The target is the YdgH/BhsA/McbA-like domain-containing protein of Thorsellia anophelis DSM 18579.

Target sequence: MKTLKVLGSAILLSILSSQVMAAELVNTAQGEKVGVVTANTYNGLDDAVAKISKKADALGASSFRIISTNENDNGNLHITAAVYK

Starting nanobody, numbered sequentially along the chain: QVQLQESGGGLVQPGGSLRLSCAASGSISNIHDAGWYRQTPGNQRELVATILGSGSIIYADSLKGRFTISRENAENTVYLQMNSLKPEDTAIYYCKYVIRTRGGGRESYWGQGTQVTVSS

The predicted pose of the binder on its target:
């Protein structure tokens, strides 16, 4: 039995354990605030949250917290979120 | 056609509690999300809390953990438990349901509104 086999398995597990997940919606501030992002949509709050998550990912953030959501008379949702590393 | 009926509002002293309910009737199918907004004169409707289609819950930052949203799917009813009420919580509270249509779009339905007044 070669140590290379064991080393290969450890490397694979290490790689899998270090994979970055998409930025997560949280209800409390977590870690360093690195920005504020906004989104608008007519397609429901799920769409707005998805857009925010993409913007958080682009900033290298791991999580975001919704600060506010407002809907105008035309049905446009405006969402504002803090993003954290 | 979907109709929403809010109930549970009223006058309450600061520090008090209220439980709002919103019963949906009519052709309910494929509910996408359901939640509560509130409005004061001259302002847009502000999200209070909603349950998304994923099951995730969003609360407005201003609530500071004082409100809890829940949903009873068998009865097509969404609830808002409001604790530690403050005068700034005074508003008309509207429930909103979003239904997914067959064409991949969405339709929004609003209740008539229920007044919540918090005053000493």
């Amino acid at each position: 039995m070669k140590t290379l086999k064991v080393l290969g398995s450890a490397i694979l597990l290490s790689i899998l354990s270090s994979q970055v997940m998409a930025a997560e919606l949280v209800n409390t501030a977590q870690g360093e605030k690195v920005g504020v992002v906004t989104a608008n949509t007519y397609n429901g709050l799920d769409d707005a949250v998805a857009k925010i998550s993409k913007k958080a990912d682009a900033l290298g953030a791991s999580s975001f917290r919704i600060i506010s959501t407002n809907e105008n008379d035309n049905g446009n949702l405006h969402i504002t979120a803090a993003v954290y590393k | 056609q979907v109709q929403l009926q809010e109930s549970g509002g009223g006058l309450v002293q600061p520090g008090g509690s209220l439980r709002l309910s919103c019963a949906a009737s009519g052709s309910i199918s494929n509910i996408h999300d359901a939640g509560w907004y509130r409005q004061t004169p001259g302002n847009q409707r502000e999200l209070v809390a909603t349950i998304l289609g994923s099951g995730s819950i969003i609360y407005a930052d201003s609530l500071k953990g004082r409100f809890t949203i829940s949903r009873e799917n068998a009865e097509n009813t969404v609830y808002l438990q409001m604790n530690s009420l403050k005068p700034e919580d005074t508003a008309i509270y509207y429930c909103k349901y979003v239904i997914r249509t067959r064409g991949g779009g969405r339709e929004s339905y609003w209740g008539q509104g229920t007044q919540v007044t918090v005053s000493s």

All structures and binding effects described here are computed predictions, and none is a measurement.

The first candidate changes L to F at position 52, in the binder's CDR2, where the leucine rests against L45 on a helix of the target. This change probably impairs binding. The variant cannot be placed on the target with confidence, so its contacts are unknown. A rigid aromatic ring may fit poorly where one leucine meets another, and L52 stays.

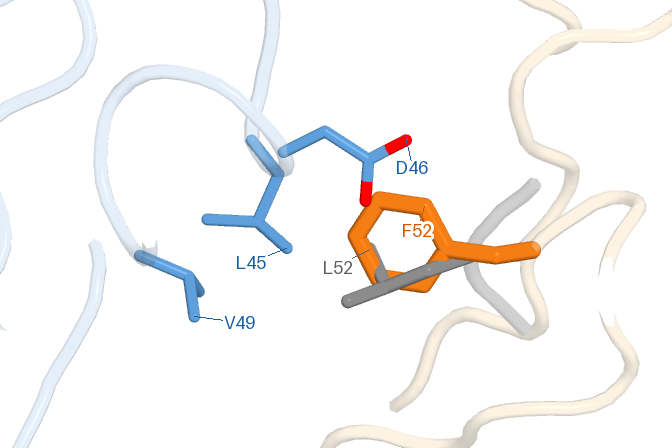
L to F at position 52, laid onto the earlier design's pose, with the old side chain in gray, the new one in orange and target residues L45, D46 and V49 in blue. Here and below, any dashes link polar atoms that lie close in one sampled model; the text counts only contacts that most of the models share.

The next candidate changes the same leucine, the partner of target L45, from L to V at position 52. Were the binder to take on this change, the predicted result would be a loss of binding. Again no reliable pose emerges. Valine is shorter than leucine and phenylalanine is bulkier, which suggests that the site depends on leucine's shape as well as its hydrophobicity.

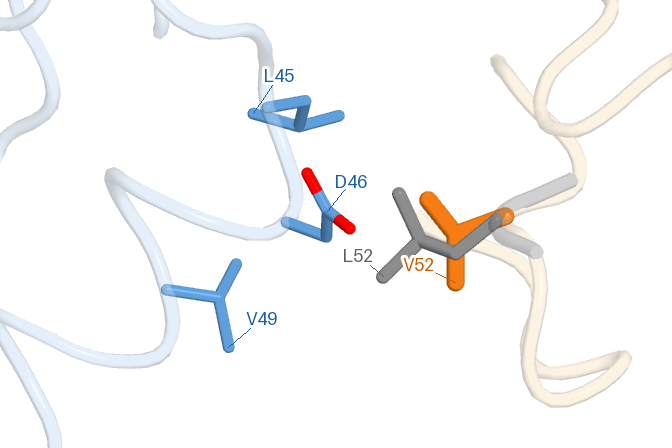
L to V at position 52, with target residues L45, D46 and V49.

In CDR1, a candidate changes D to T at position 33, where the aspartate has no consistent contact with the target. The variant is predicted to be a worse binder than the best design so far. Its placement is uncertain, and the contacts do not explain the loss. The aspartate may help shape its own loop, and it is kept.

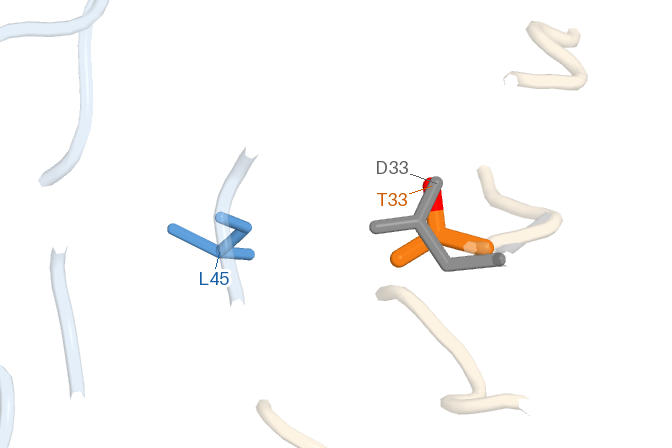
D to T at position 33, laid onto the earlier design's pose, with target residue L45.

One residue away comes H to V at position 32. The histidine lies against the target's D46 and forms a hydrogen bond with it. The complex bearing this change is likely tighter than that of the best design so far. Valine still rests against D46 but cannot make the hydrogen bond, so that bond appears dispensable. A compact side chain may simply fit more easily here. V32 is carried forward.

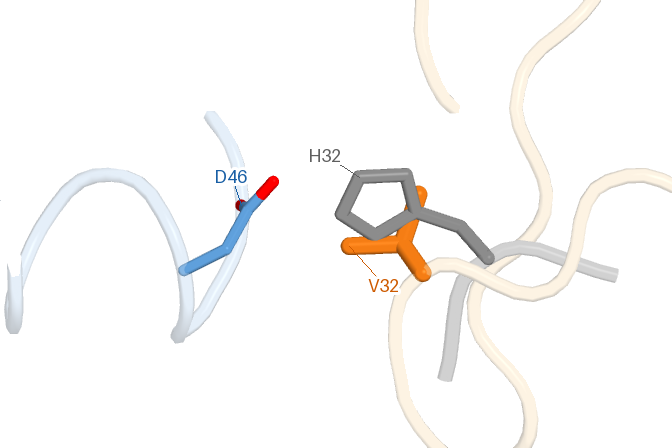
H to V at position 32, with target residue D46.

Back in CDR2, a candidate changes I to N at position 58. The isoleucine sits against the target's L25, L45 and I66, a hydrophobic patch assembled from a loop, a helix and a strand. Relative to the best design so far, predicted binding deteriorates sharply. No dependable pose is found. A likely reason is that a polar amide is costly to bury among these side chains and cannot replace the isoleucine's packing.

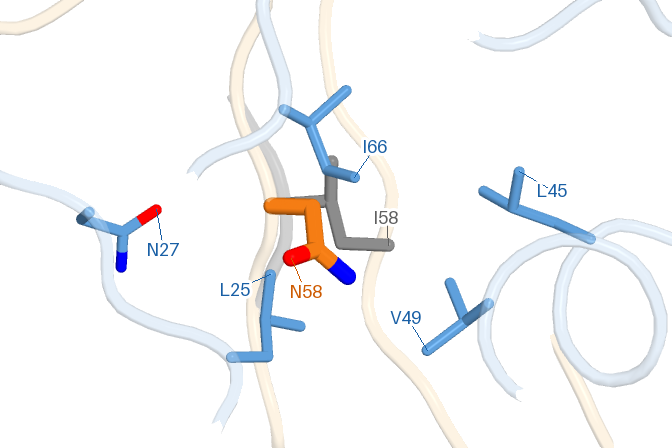
I to N at position 58, laid onto the earlier design's pose, with target residues L25, N27, L45, V49 and I66.

Another candidate changes I to L at position 58, the residue that spans target L25, L45 and I66. Given this change, the binder will likely bind the target less well. Leucine keeps L45 and I66 but no longer touches L25. The two side chains have the same atoms and branch at different points, so covering the whole patch seems to depend on isoleucine's shape. I58 stays.

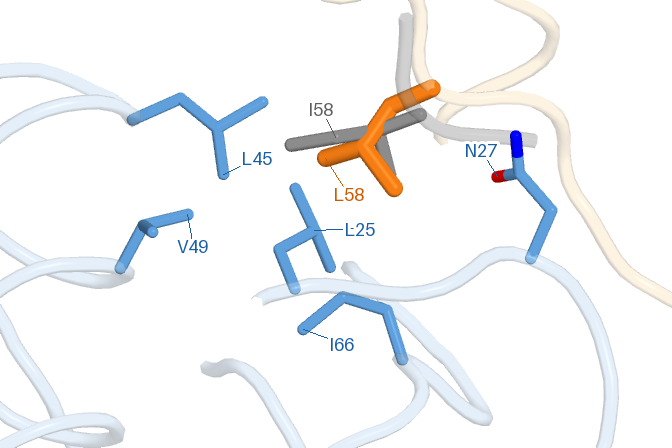
I to L at position 58, with target residues L25, N27, L45, V49 and I66.

The next change is D to H at position 33. In the best design so far, this aspartate only grazes the target's L45 and D46. The change probably impairs binding severely, and the variant has no well-defined pose. Both threonine and histidine remove a negative charge near target D46, which might seem helpful, yet both fare worse. The aspartate may have a structural role that its faint contacts do not reveal.

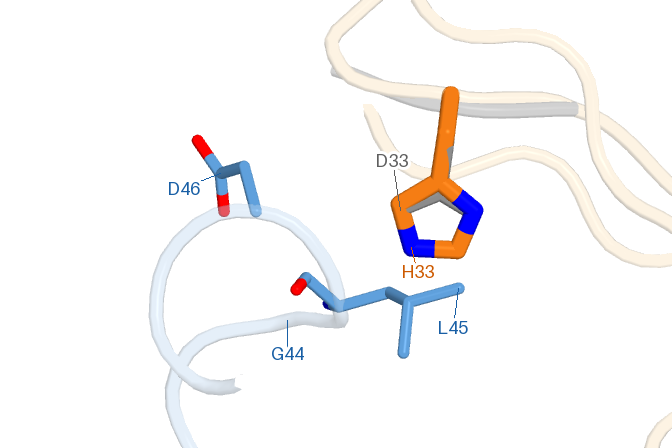
D to H at position 33, laid onto the earlier design's pose, with target residues G44, L45 and D46.

In CDR2, a candidate changes I to R at position 57, where the isoleucine's backbone forms a hydrogen bond with the target's N27. With this change, the expected result is an improvement in binding. The arginine only brushes N27 in this model, and the binder's T50 loses its contact with target L45, so the contacts do not account for the gain. Perhaps a polar side chain suits an exposed position better than a hydrophobic one. R57 is carried forward.

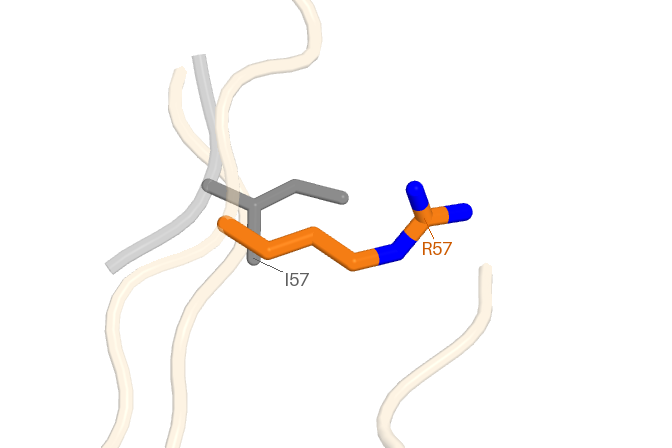
R in place of I at position 57, with no target residue near enough to be drawn.

In CDR3 comes R to K at position 106. The arginine leans on the target's N43, donates a hydrogen bond to its backbone and forms a salt bridge with D46. This variant is predicted to be a better binder than the best design so far. Lysine retains the hydrogen bond and the salt bridge while giving up the packing against N43. Its smaller charged tip may fit this spot more comfortably. K106 joins V32 and R57 in the design.

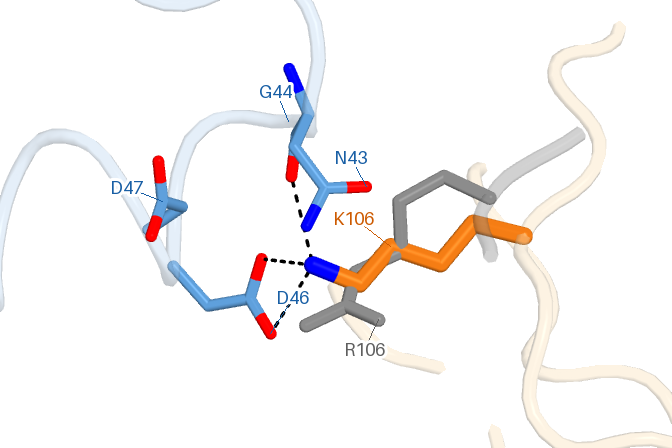
R to K at position 106, with target residues N43, G44, D46 and D47.

A further candidate changes S to N at position 56, a CDR2 residue in faint contact with the target's L25. The resulting complex is likely about as tight as that of the best design so far. Asparagine makes the same glancing contact. At the rim of the interface, one small polar residue seems to serve as well as another, and S56 is retained.

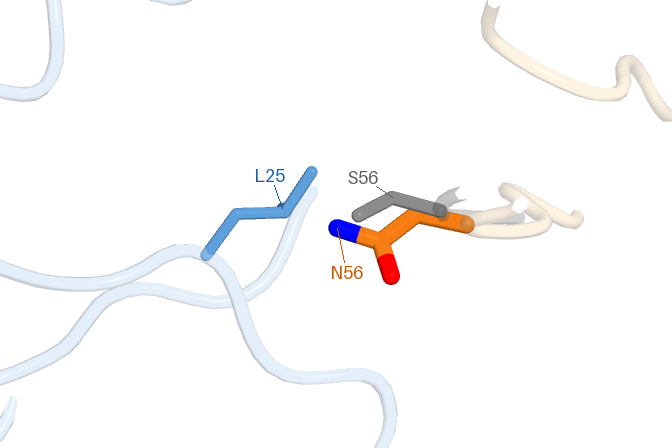
S to N at position 56, with target residue L25.

Beside it, a candidate changes R to Q at position 57. In the model of the best design so far, the arginine's backbone forms a hydrogen bond with target N27. Predicted binding remains essentially unchanged. Glutamine makes the same bond, as expected for a main-chain contact. The earlier gain over isoleucine therefore probably owes more to polarity than to positive charge. R57 stays.

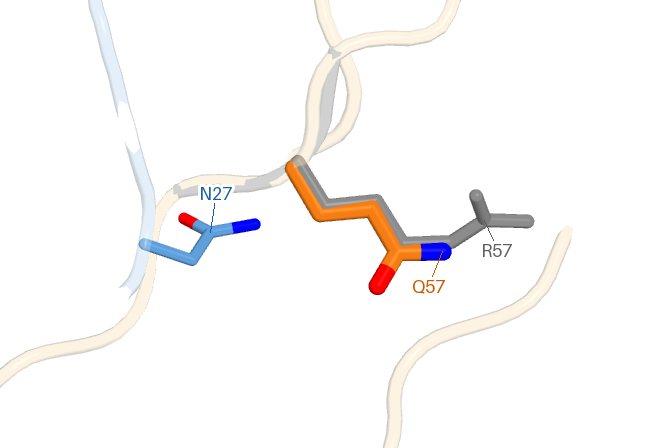
R to Q at position 57, with target residue N27.

Next is Y to P at position 59, where the binder's tyrosine lightly touches target N27 and I66. If the binder is given this change, it will likely bind the target worse. Proline settles against N27, and the binder's T50 regains target L45. However, binder D33, which by now rests against L45, loses that contact, and binder D61 loses its main-chain hydrogen bond with target I67. Proline restricts the backbone and lacks an amide hydrogen, so it may distort the strand leading to D61. Y59 stays.

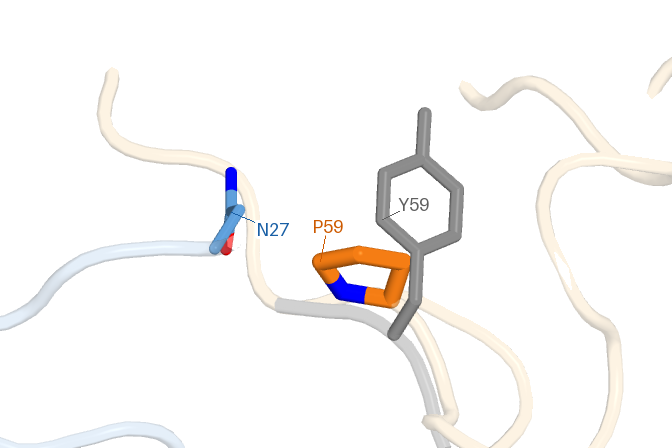
Y to P at position 59, with target residue N27.

The change from I to L at position 58 now returns in a design that also carries R57 and K106. The isoleucine still contacts target L25, L45 and I66. This change probably weakens binding. Leucine again misses L25, and this time binder D33 also comes away from L45. Seeing the same loss in both settings strengthens the inference that isoleucine's branching suits the patch.

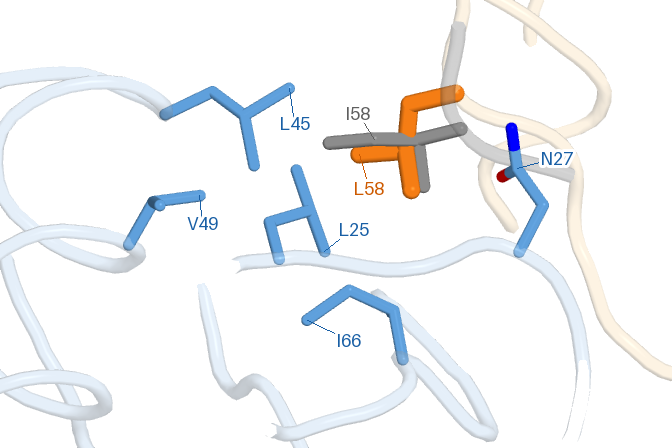
I to L at position 58, with target residues L25, N27, L45, V49 and I66.

Another candidate changes K to E at position 106, where the lysine bonds to the backbone of target N43 and forms a salt bridge with D46. Were the binder to take on this change, the predicted result would be a large loss of binding. Glutamate lies against N43 and forms a hydrogen bond with the backbone of G44, but it places a negative charge close to D46.

The surroundings shift too. Binder D33 trades its packing on L45 for a hydrogen bond to that residue's backbone, and its own negative charge comes close to D46. Binder V98 meets target G44, while binder D61 loses its main-chain bond with I67. The new contacts apparently cannot make up for turning attraction into repulsion, and K106 stays.

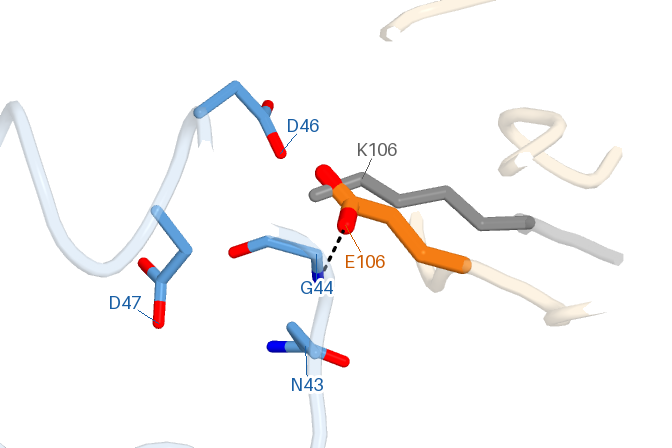
K to E at position 106, with target residues N43, G44, D46 and D47.

In CDR2, a candidate changes L to P at position 52, where the leucine still lies against target L45. The variant is expected to be a much worse binder than the best design so far, and it cannot be positioned reliably. Like phenylalanine and valine, proline probably fails to reproduce leucine's fit, and it may also bend the backbone where CDR2 approaches the target. L52 is kept.

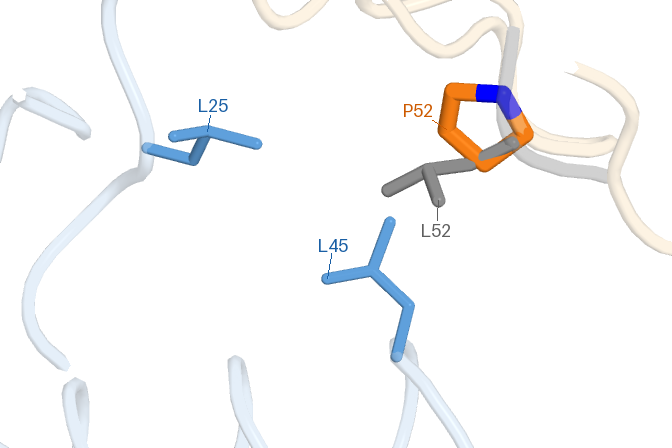
L to P at position 52, laid onto the earlier design's pose, with target residues L25 and L45.

In CDR3, a candidate changes R to S at position 100, where the arginine forms a salt bridge with target D46. The complex with this change is likely looser than that of the best design so far. Serine makes no lasting contact with the target, and binder D33 loses its packing on L45. Short and uncharged, serine presumably cannot replace the arginine's attraction to D46, so R100 stays.

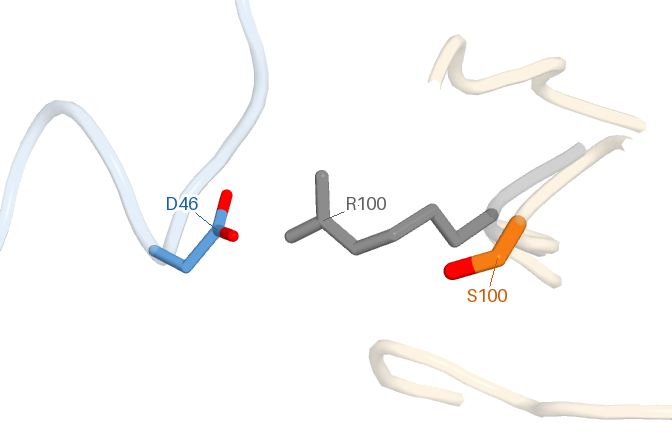
R to S at position 100, with target residue D46.

The best design overall carries H to V at position 32, I to R at position 57 and R to K at position 106. It is predicted to bind far better than the starting nanobody, and its interface is modelled with confidence.

Final sequence: QVQLQESGGGLVQPGGSLRLSCAASGSISNIVDAGWYRQTPGNQRELVATILGSGSRIYADSLKGRFTISRENAENTVYLQMNSLKPEDTAIYYCKYVIRTRGGGKESYWGQGTQVTVSS

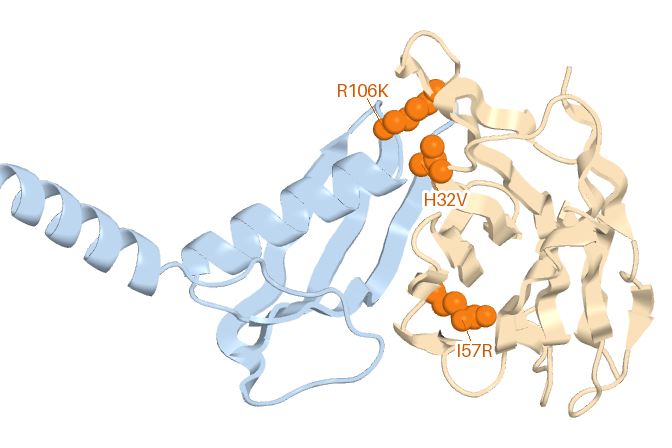
The whole final complex, with the target in pale blue, the binder in pale orange and the side chains that differ from the start as orange spheres.

For this target, the predictions favor closely fitted aliphatic side chains over the hydrophobic patch. Binder I58 covers target L25, L45 and I66, and binder L52 meets L45. Every replacement tried at these positions fares worse, even the conservative ones. Around target D46 the predictions favor positive charge, supplied by R100 and K106, with lysine preferred to arginine at 106. A compact valine suits position 32, and aspartate remains the preferred residue at 33, where it rests against target L45.

At the rim there is more freedom. Serine and asparagine do equally well at binder position 56, and position 57, which reaches target N27 through its backbone, appears to prefer a polar side chain, charged or not.

The nanobody's framework supplies the rest of the modelled interface, although no candidate changes it. Binder R45, L47 and D61 form main-chain hydrogen bonds with target E71, T69 and I67, respectively. Salt bridges join binder D61 to target R65 and, from the base of CDR3, binder K96 to target E71. Binder Q44 and W110 also lie against E71, while Y37 meets target L77 and K64 meets target N27.

The predictions argue against a negative charge at binder position 106, removal of the positive charge at 100, a polar residue at 58, threonine or histidine at 33, and proline at 52 or 59.